Engineer: The target is an ester cyclase from Nitrososphaera: MSEATAHDNQPSNLEKNKQLVRNFIEDTLNRHDVATADKYLGQIPIRNNNQQAMGTEGFKEHRKRFFQEFPDSHTTIDHIVAEDDRVLVMLTTTATNKQTGKRVTIKSADLYRIENGKIAEHWDVVDRSGMA

The starting design is a 70-residue minibinder: MKKKEISIKKLLEEMAKDSEFREEADEFLYLLRRSSPPSPPSPLSDERQRKLFEAFQEHYVKLAKKEEKR

Modelled complex:
Amino acid sequence: MSEATAHDNQPSNLEKNKQLVRNFIEDTLNRHDVATADKYLGQIPIRNNNQQAMGTEGFKEHRKRFFQEFPDSHTTIDHIVAEDDRVLVMLTTTATNKQTGKRVTIKSADLYRIENGKIAEHWDVVDRSGMA
Amino acid sequence: MKKKEISIKKLLEEMAKDSEFREEADEFLYLLRRSSPPSPPSPLSDERQRKLFEAFQEHYVKLAKKEEKR
């Protein structure tokens, strides 16, 4: 007899939050469709480990420039966990620099807060050593 | 199949036991408890971010193995 899977809490809420983040990564980051950010990002996403907070339009502009430099970028979810209204992902992004032809790897740990079905906050730690 | 979700809070609490990363882990724990947007933290150098990412990965793997053995 398998152990009851509903004994802890509301796992469908945690899975819903994880799926929102997976969809954001796939639609916006992997399909290179910055307009889809409006579906996933809330009012003012804050990047805690950035030099400045940016809203959704700033995020789109930053990502457009990134995709111009790295037109084949692809992000893989290495780990994804959810707890309460938070999602933590550990990501690997691979790409080829269009100008130099050099293949690069970027790793990150990203913490999202989910509110009203959207990403309301974002904080990351980024290992850029694979870009050199 | 029996799966237990890794706890973000427990991961950060384990990182906080490591004196090298305690301050950053405590900041992350504070971020989990707040209900309003935070002030931006002080910027971290690329080298510090790389070390912090490695710490996240190491502690995640350790915790995942511990949960798997239970």

How does it sit?

Analyst: Every structure and binding outcome here is predicted from modelled complexes, not measured. The binder lies mostly across the target's strands. Its Ile8, in helix 1, nestles against target Val81, Leu88 and their neighbours, while helix 2 meets target Arg86, Leu111, Trp123 and Val125. From helix 3, binder Phe53, Phe56 and Tyr60 cover a patch including target Met90 and Ala109.

Engineer: Each edit is to the binder, and the template is the best design so far. Does Gln49Tyr outperform it at binding?

Analyst: No, it is predicted to underperform badly. In helix 3, Gln49 hydrogen-bonds to the backbone of target Val126. Tyrosine instead bonds to the backbone of target Asn49 and leans on that residue and Val125, while binder Ile8 loses target Leu111. The new contacts apparently cannot replace the old.

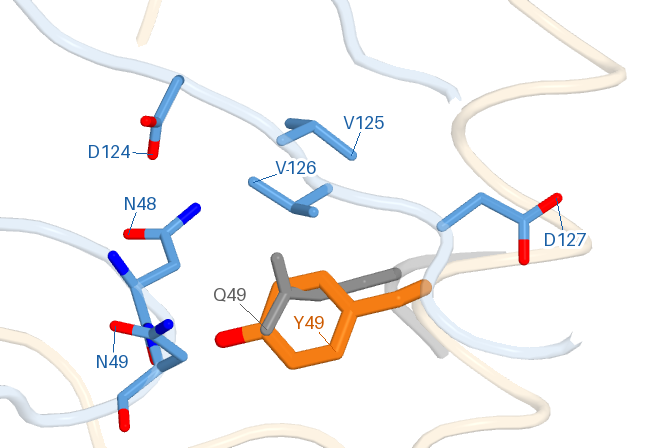
Gln49Tyr near target Asn49, Val125 and Val126, with the old side chain gray, the new one orange and target residues blue. In every panel, a dashed line is a polar contact in that particular model; a bond that most other predictions lack is treated as absent in the text.

Engineer: Can Lys2Arg + Leu31Val out-bind the template?

Analyst: No, it ties in the predictions. Loop position 2 has no lasting target contact either way. In helix 2, valine keeps leucine's backbone hydrogen bond to target Arg86 and its contact with Trp123, so a smaller hydrophobic side chain seems adequate.

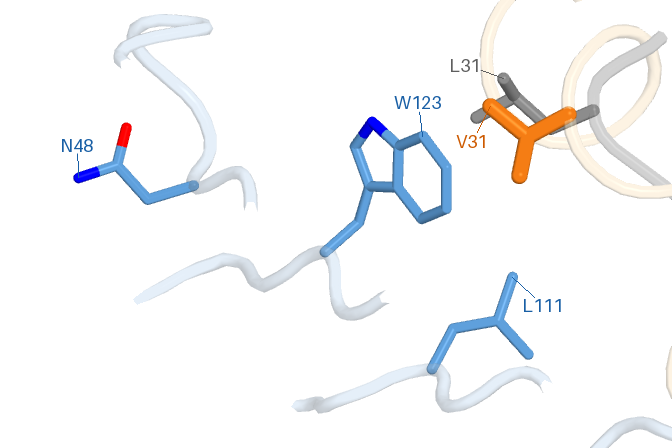
Leu31Val beside target Leu111 and Trp123.

Engineer: Does Lys9Arg + Phe28Asn show enhanced affinity over the template?

Analyst: No, predicted affinity is comparable. Position 9, in helix 1, bonds to target Glu83 through its backbone, which arginine preserves. In helix 2, position 28 trades target Leu111 and Val125 for Trp123. Binder Phe56 picks up target Trp123 and Val125, perhaps compensating for the missing ring.

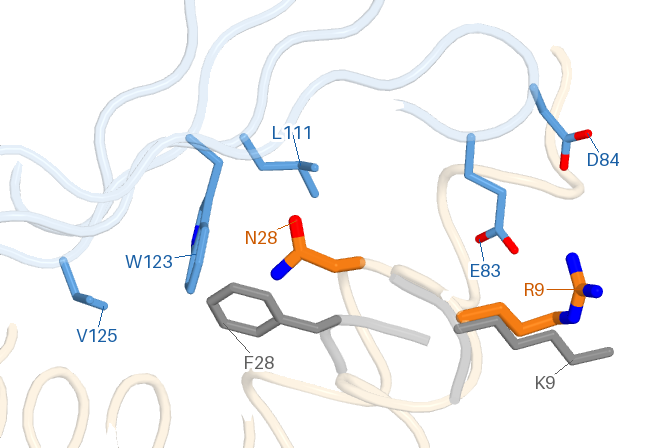
Lys9Arg + Phe28Asn with target Glu83, Leu111, Trp123 and Val125.

Engineer: Describe the binding consequence of Pro41Lys + Gln57Pro.

Analyst: Decline, and the predicted drop is large. Loop residue Pro41 rests on target Asn48 and Trp123, and binder Gln57 grazes target Met90. The mutant cannot be placed reliably, so its contacts are unknown. Proline may disrupt helix 3, or lysine may suit the loop poorly, but the effects cannot be separated.

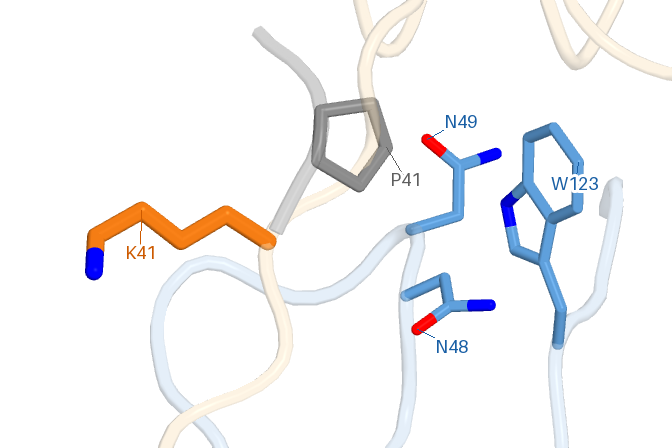
Pro41Lys, laid onto the earlier design's pose, near target Asn48 and Trp123.

Engineer: Does Ser7Thr + Pro38Gly outperform the template?

Analyst: Yes, it is predicted to bind better, and it becomes the template. Both positions are in loops. Serine's hydrogen bond to target Glu83 gives way to packing by threonine, which has an extra methyl group. Position 38, now more flexible, brushes target Glu121 instead of Asn48. Elsewhere, binder Asp46 gains a salt bridge to target Arg128 and binder Phe56 reaches target Leu88, while binder Glu5 lets go of target Lys18, Val81 and Ala82. The binder seems to resettle, and neither edit can be credited alone.

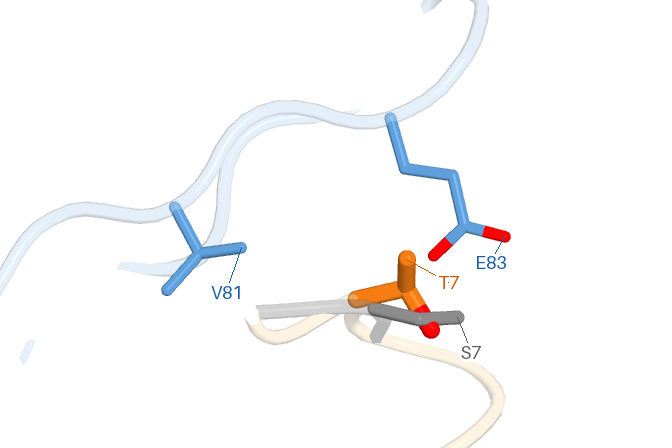
Ser7Thr beside target Val81 and Glu83.

Engineer: Can Phe28Ala + Phe53Lys out-bind this new template?

Analyst: No, it is expected to fall short. Alanine loses Phe28's contact with target Val125. Lysine at 53 keeps target Lys107, Ser108 and Asp127 but gives up Met90 and Ala109. Both edits remove hydrophobic packing, so either could be responsible.

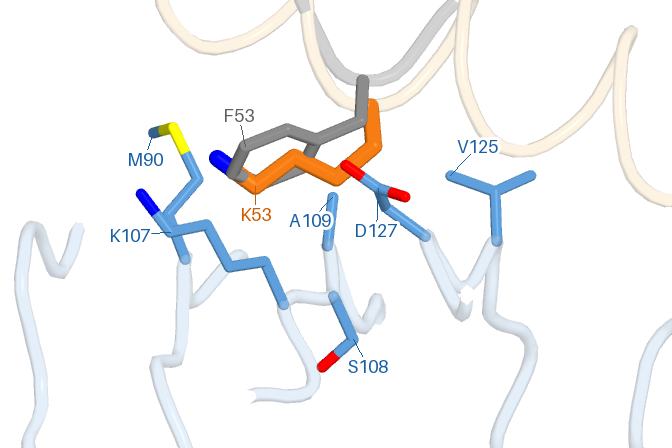
Phe53Lys among target Met90, Lys107, Ala109 and Asp127.

Engineer: Does Gln49Ile show enhanced affinity?

Analyst: No, predicted affinity is sharply diminished. The template's glutamine lies against target Val125 and bonds to the Val126 backbone, whereas the mutant has no dependable placement. Isoleucine's side chain cannot form that hydrogen bond, a plausible cause.

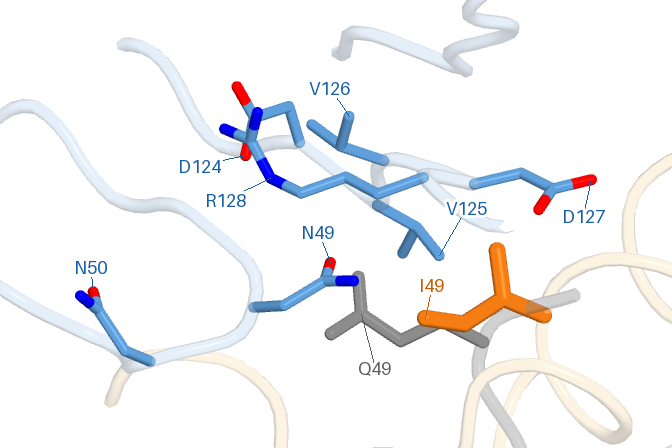
Gln49Ile near target Val125 and Val126.

Engineer: What is the binding consequence of Asp46Asn?

Analyst: None is predicted. This helix 3 residue exchanges its salt bridge with target Arg128 for a hydrogen bond, suggesting that a neutral polar partner serves about as well. The template keeps aspartate.

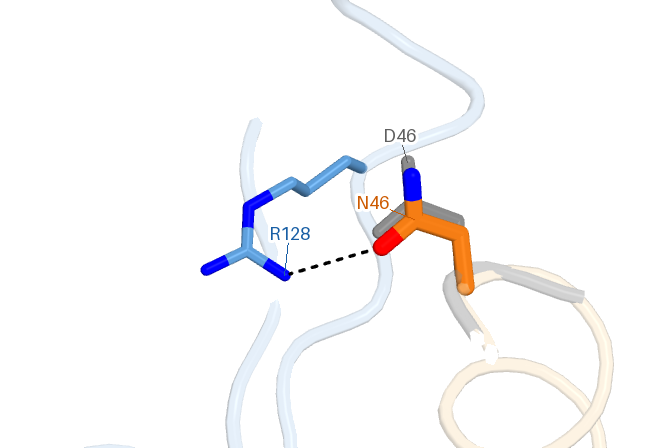
Asp46Asn beside target Arg128.

Engineer: Does Leu32Phe outperform the template at binding?

Analyst: No, they are predicted to perform alike. In helix 2, phenylalanine retains the packing and backbone hydrogen bond with target Arg86 and also reaches Glu83. Binder Phe53 loses target Met90, however, which may offset the gain.

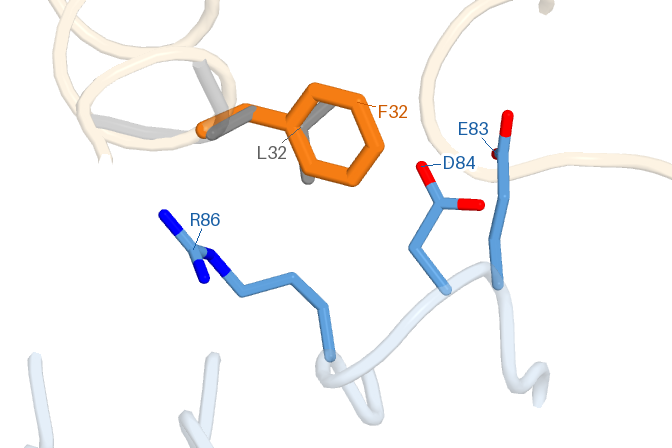
Leu32Phe next to target Glu83 and Arg86.

Engineer: Can Arg33Asn out-bind the template?

Analyst: No, the prediction is a tie. Either side chain at this helix 2 position only skims target Arg86, so removing the positive charge seems to matter little. Binder Pro40 gains contact with target Arg47, without evident benefit.

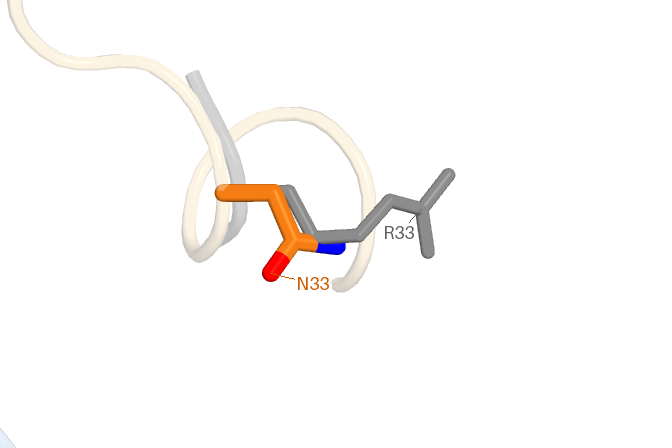
Arg33Asn, with no target residue close enough to be drawn.

Engineer: Does Phe28Asp + Gln57Met show enhanced affinity?

Analyst: No, computed affinity is diminished. Methionine settles against target His79 and Met90, where glutamine hardly reaches Met90. But aspartate loses Phe28's hold on target Val125, and binder Phe53 slips off target Met90. Those losses may outweigh the new packing, though neither edit is isolated.

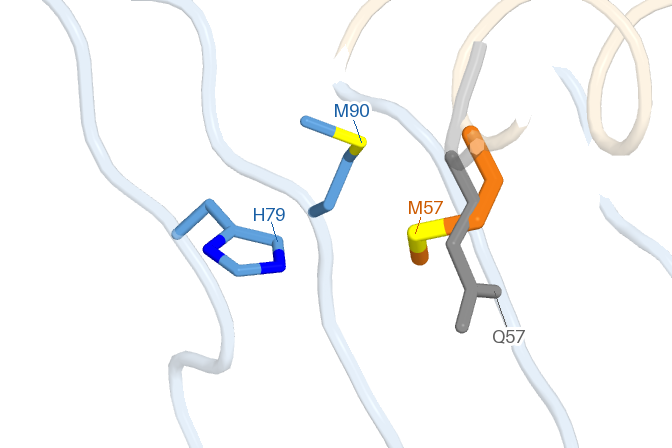
Gln57Met beside target His79 and Met90.

Engineer: Give me a verdict on what Pro41Leu does to binding.

Analyst: Improvement, according to the prediction, so Leu41 joins the template. Both residues rest against target Trp123, and the contacts do not explain the gain. Leucine might fit the indole ring better or free the loop from proline's constraint.

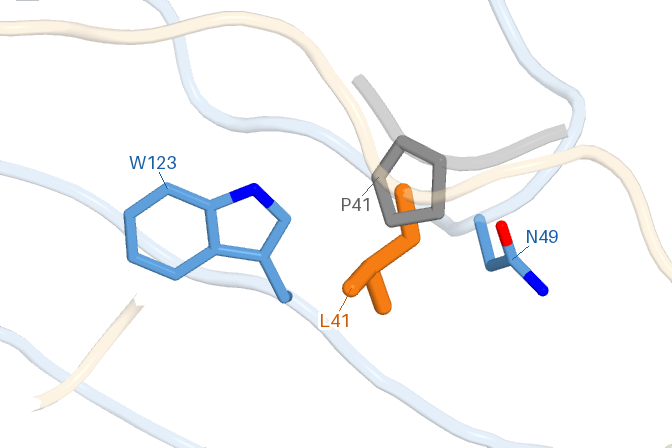
Pro41Leu near target Asn49 and Trp123.

Engineer: Does Leu11Val + Phe56Trp outperform the updated template?

Analyst: No, its predicted binding is far poorer. In helix 1, valine loses leucine's faint contact with target Leu88. Tryptophan meets target Leu88 and Ala109 just as phenylalanine does. Such small contact changes hardly account for the drop, though the larger ring may crowd the site, or valine may weaken helix 1.

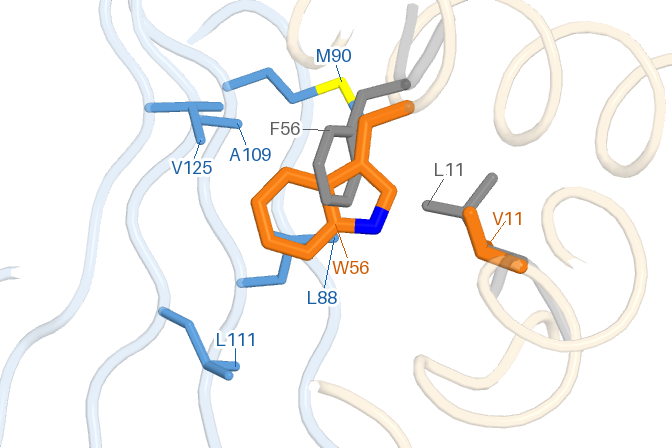
Leu11Val + Phe56Trp with target Leu88, Met90 and Ala109.

Engineer: Can Ile6Pro + Arg50Met out-bind the template?

Analyst: No, it is predicted to fall short. Loop position 6 still grazes target Val81, position 50 in helix 3 still lies against target Asp127, and binder Glu5 regains its salt bridge with target Lys18. These contacts leave the loss unexplained.

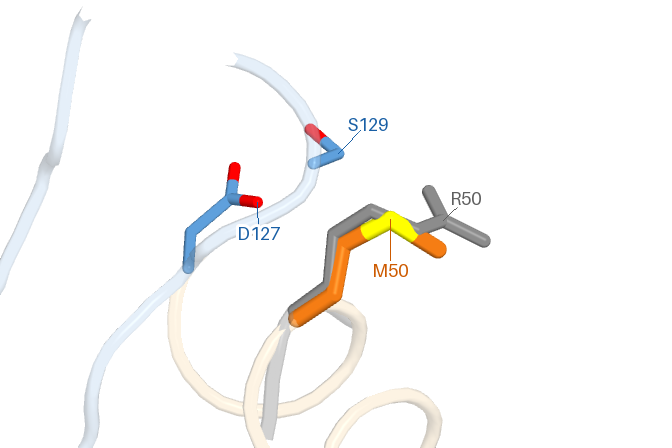
Arg50Met beside target Asp127 and Ser129.

Engineer: Does Ile8Asn + Gln57Phe show enhanced affinity?

Analyst: No, expected affinity is greatly diminished. The template's Ile8 contacts target Val81, Glu83, Arg86, Val87 and Leu88, while its Gln57 only brushes target Met90. The mutant's placement is too uncertain to read. Putting a polar amide into isoleucine's partly hydrophobic seat is a likely cost, but the bulky ring at 57 may contribute.

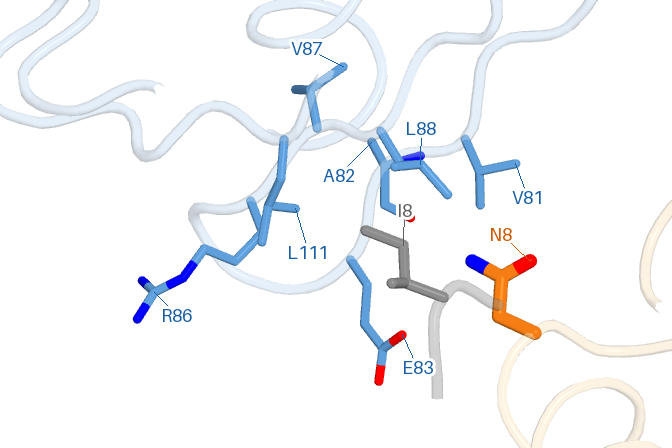
Ile8Asn, laid onto the earlier design's pose, among target Val81, Glu83, Arg86 and Leu88.

Engineer: Sum up the binding consequence of Leu41Phe + Gln49Met.

Analyst: Decline, predicted to be steep. In the template, Leu41 meets target Trp123 and Gln49 meets target Val125 and Val126; the mutant yields no trustworthy arrangement. Methionine lacks glutamine's amide, as tyrosine and isoleucine do, which fits the earlier losses at 49. Phenylalanine at 41 could also hurt.

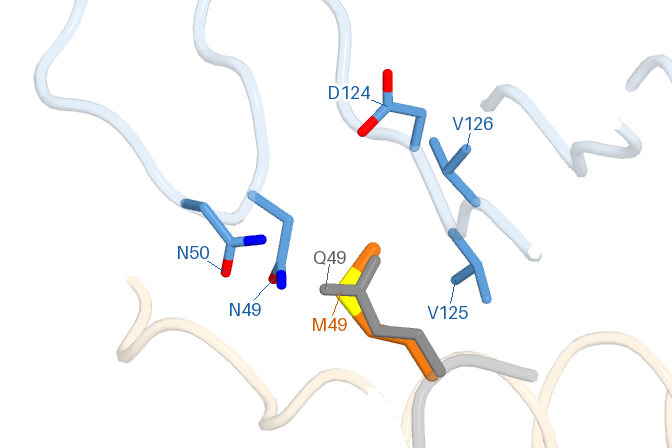
Gln49Met near target Asn49, Val125 and Val126.

Engineer: Does Arg50Glu outperform the template at binding?

Analyst: No, the two are modelled as performing alike. Glutamate keeps arginine's contact with target Asp127 and adds Ser129, but brings a negative charge close to that aspartate. The added contact and the repulsion may cancel.

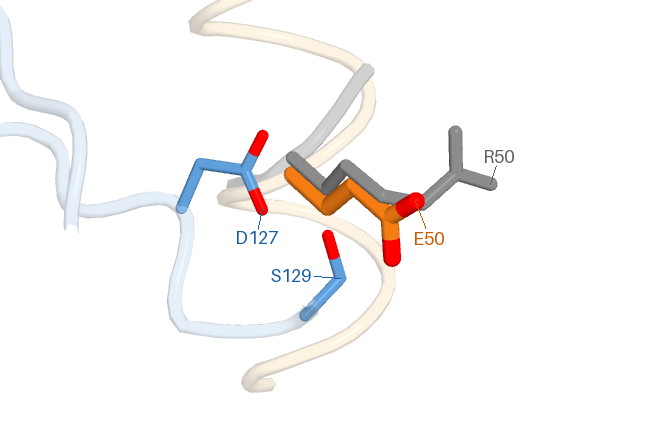
Arg50Glu beside target Asp127 and Ser129.

Engineer: Can Leu31Ile + Leu44Phe out-bind the template?

Analyst: Yes, the prediction is that it can, and both edits are kept. Isoleucine preserves the backbone bond to target Arg86 and the contact with Trp123, but loses Leu111. At loop position 44, the backbone bond moves from target Asn50 to Asn49, and the new ring covers target Val125, which binder Phe56 now reaches too. Better burial of that valine is a plausible reason, though the edits are not tested separately.

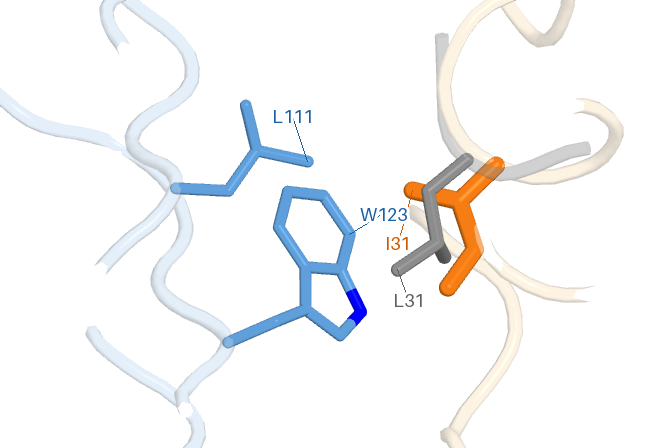
Leu31Ile beside target Leu111 and Trp123.

Engineer: Which design is best overall?

Analyst: The one carrying Ser7Thr + Leu31Ile + Pro38Gly + Pro41Leu + Leu44Phe. It is predicted to bind far better than the start, with a confidently modelled interface. Its sequence is: MKKKEITIKKLLEEMAKDSEFREEADEFLYILRRSSPGSPLSPFSDERQRKLFEAFQEHYVKLAKKEEKR

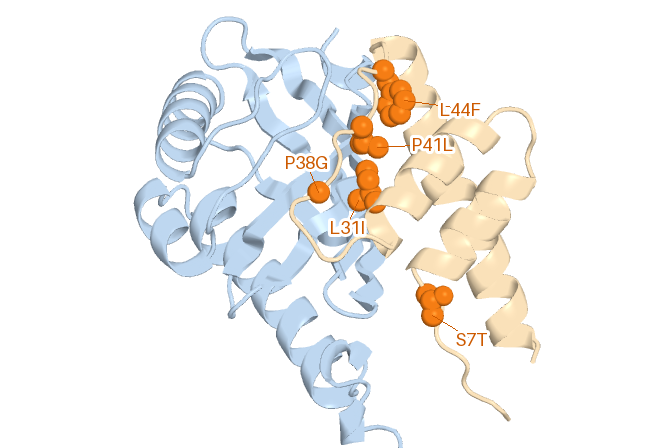
The whole final complex, with the target pale blue, the binder pale orange and side chains that differ from the start as orange spheres.

Engineer: What does this target want from a binder?

Analyst: The predictions favor hydrophobic cover across its strands, supported by backbone hydrogen bonds. Binder Ile8 sits by target Val81 and Leu88. Binder Phe53, Phe56 and Tyr60 span target Ala109, Leu88, Met90 and His79. Binder Phe28, Phe44 and Leu52 gather around target Val125, and the binder's aliphatic Ile31 and Leu41 meet target Trp123.

The clearest preferences, from single edits, are leucine over proline at binder position 41 and glutamine at 49, whose amide can bond to the target's Val126 backbone. Thr7 with Gly38, and Ile31 with Phe44, are favored as pairs. Binder positions 32, 33 and 46 tolerate the substitutions tried, and 50 accepts glutamate.

The predictions argue against replacing Gln49. Less firmly, because the evidence comes from paired edits, they disfavor polar residues at binder positions 8 and 53, alanine or aspartate at 28, tryptophan at 56, and proline within helix 3.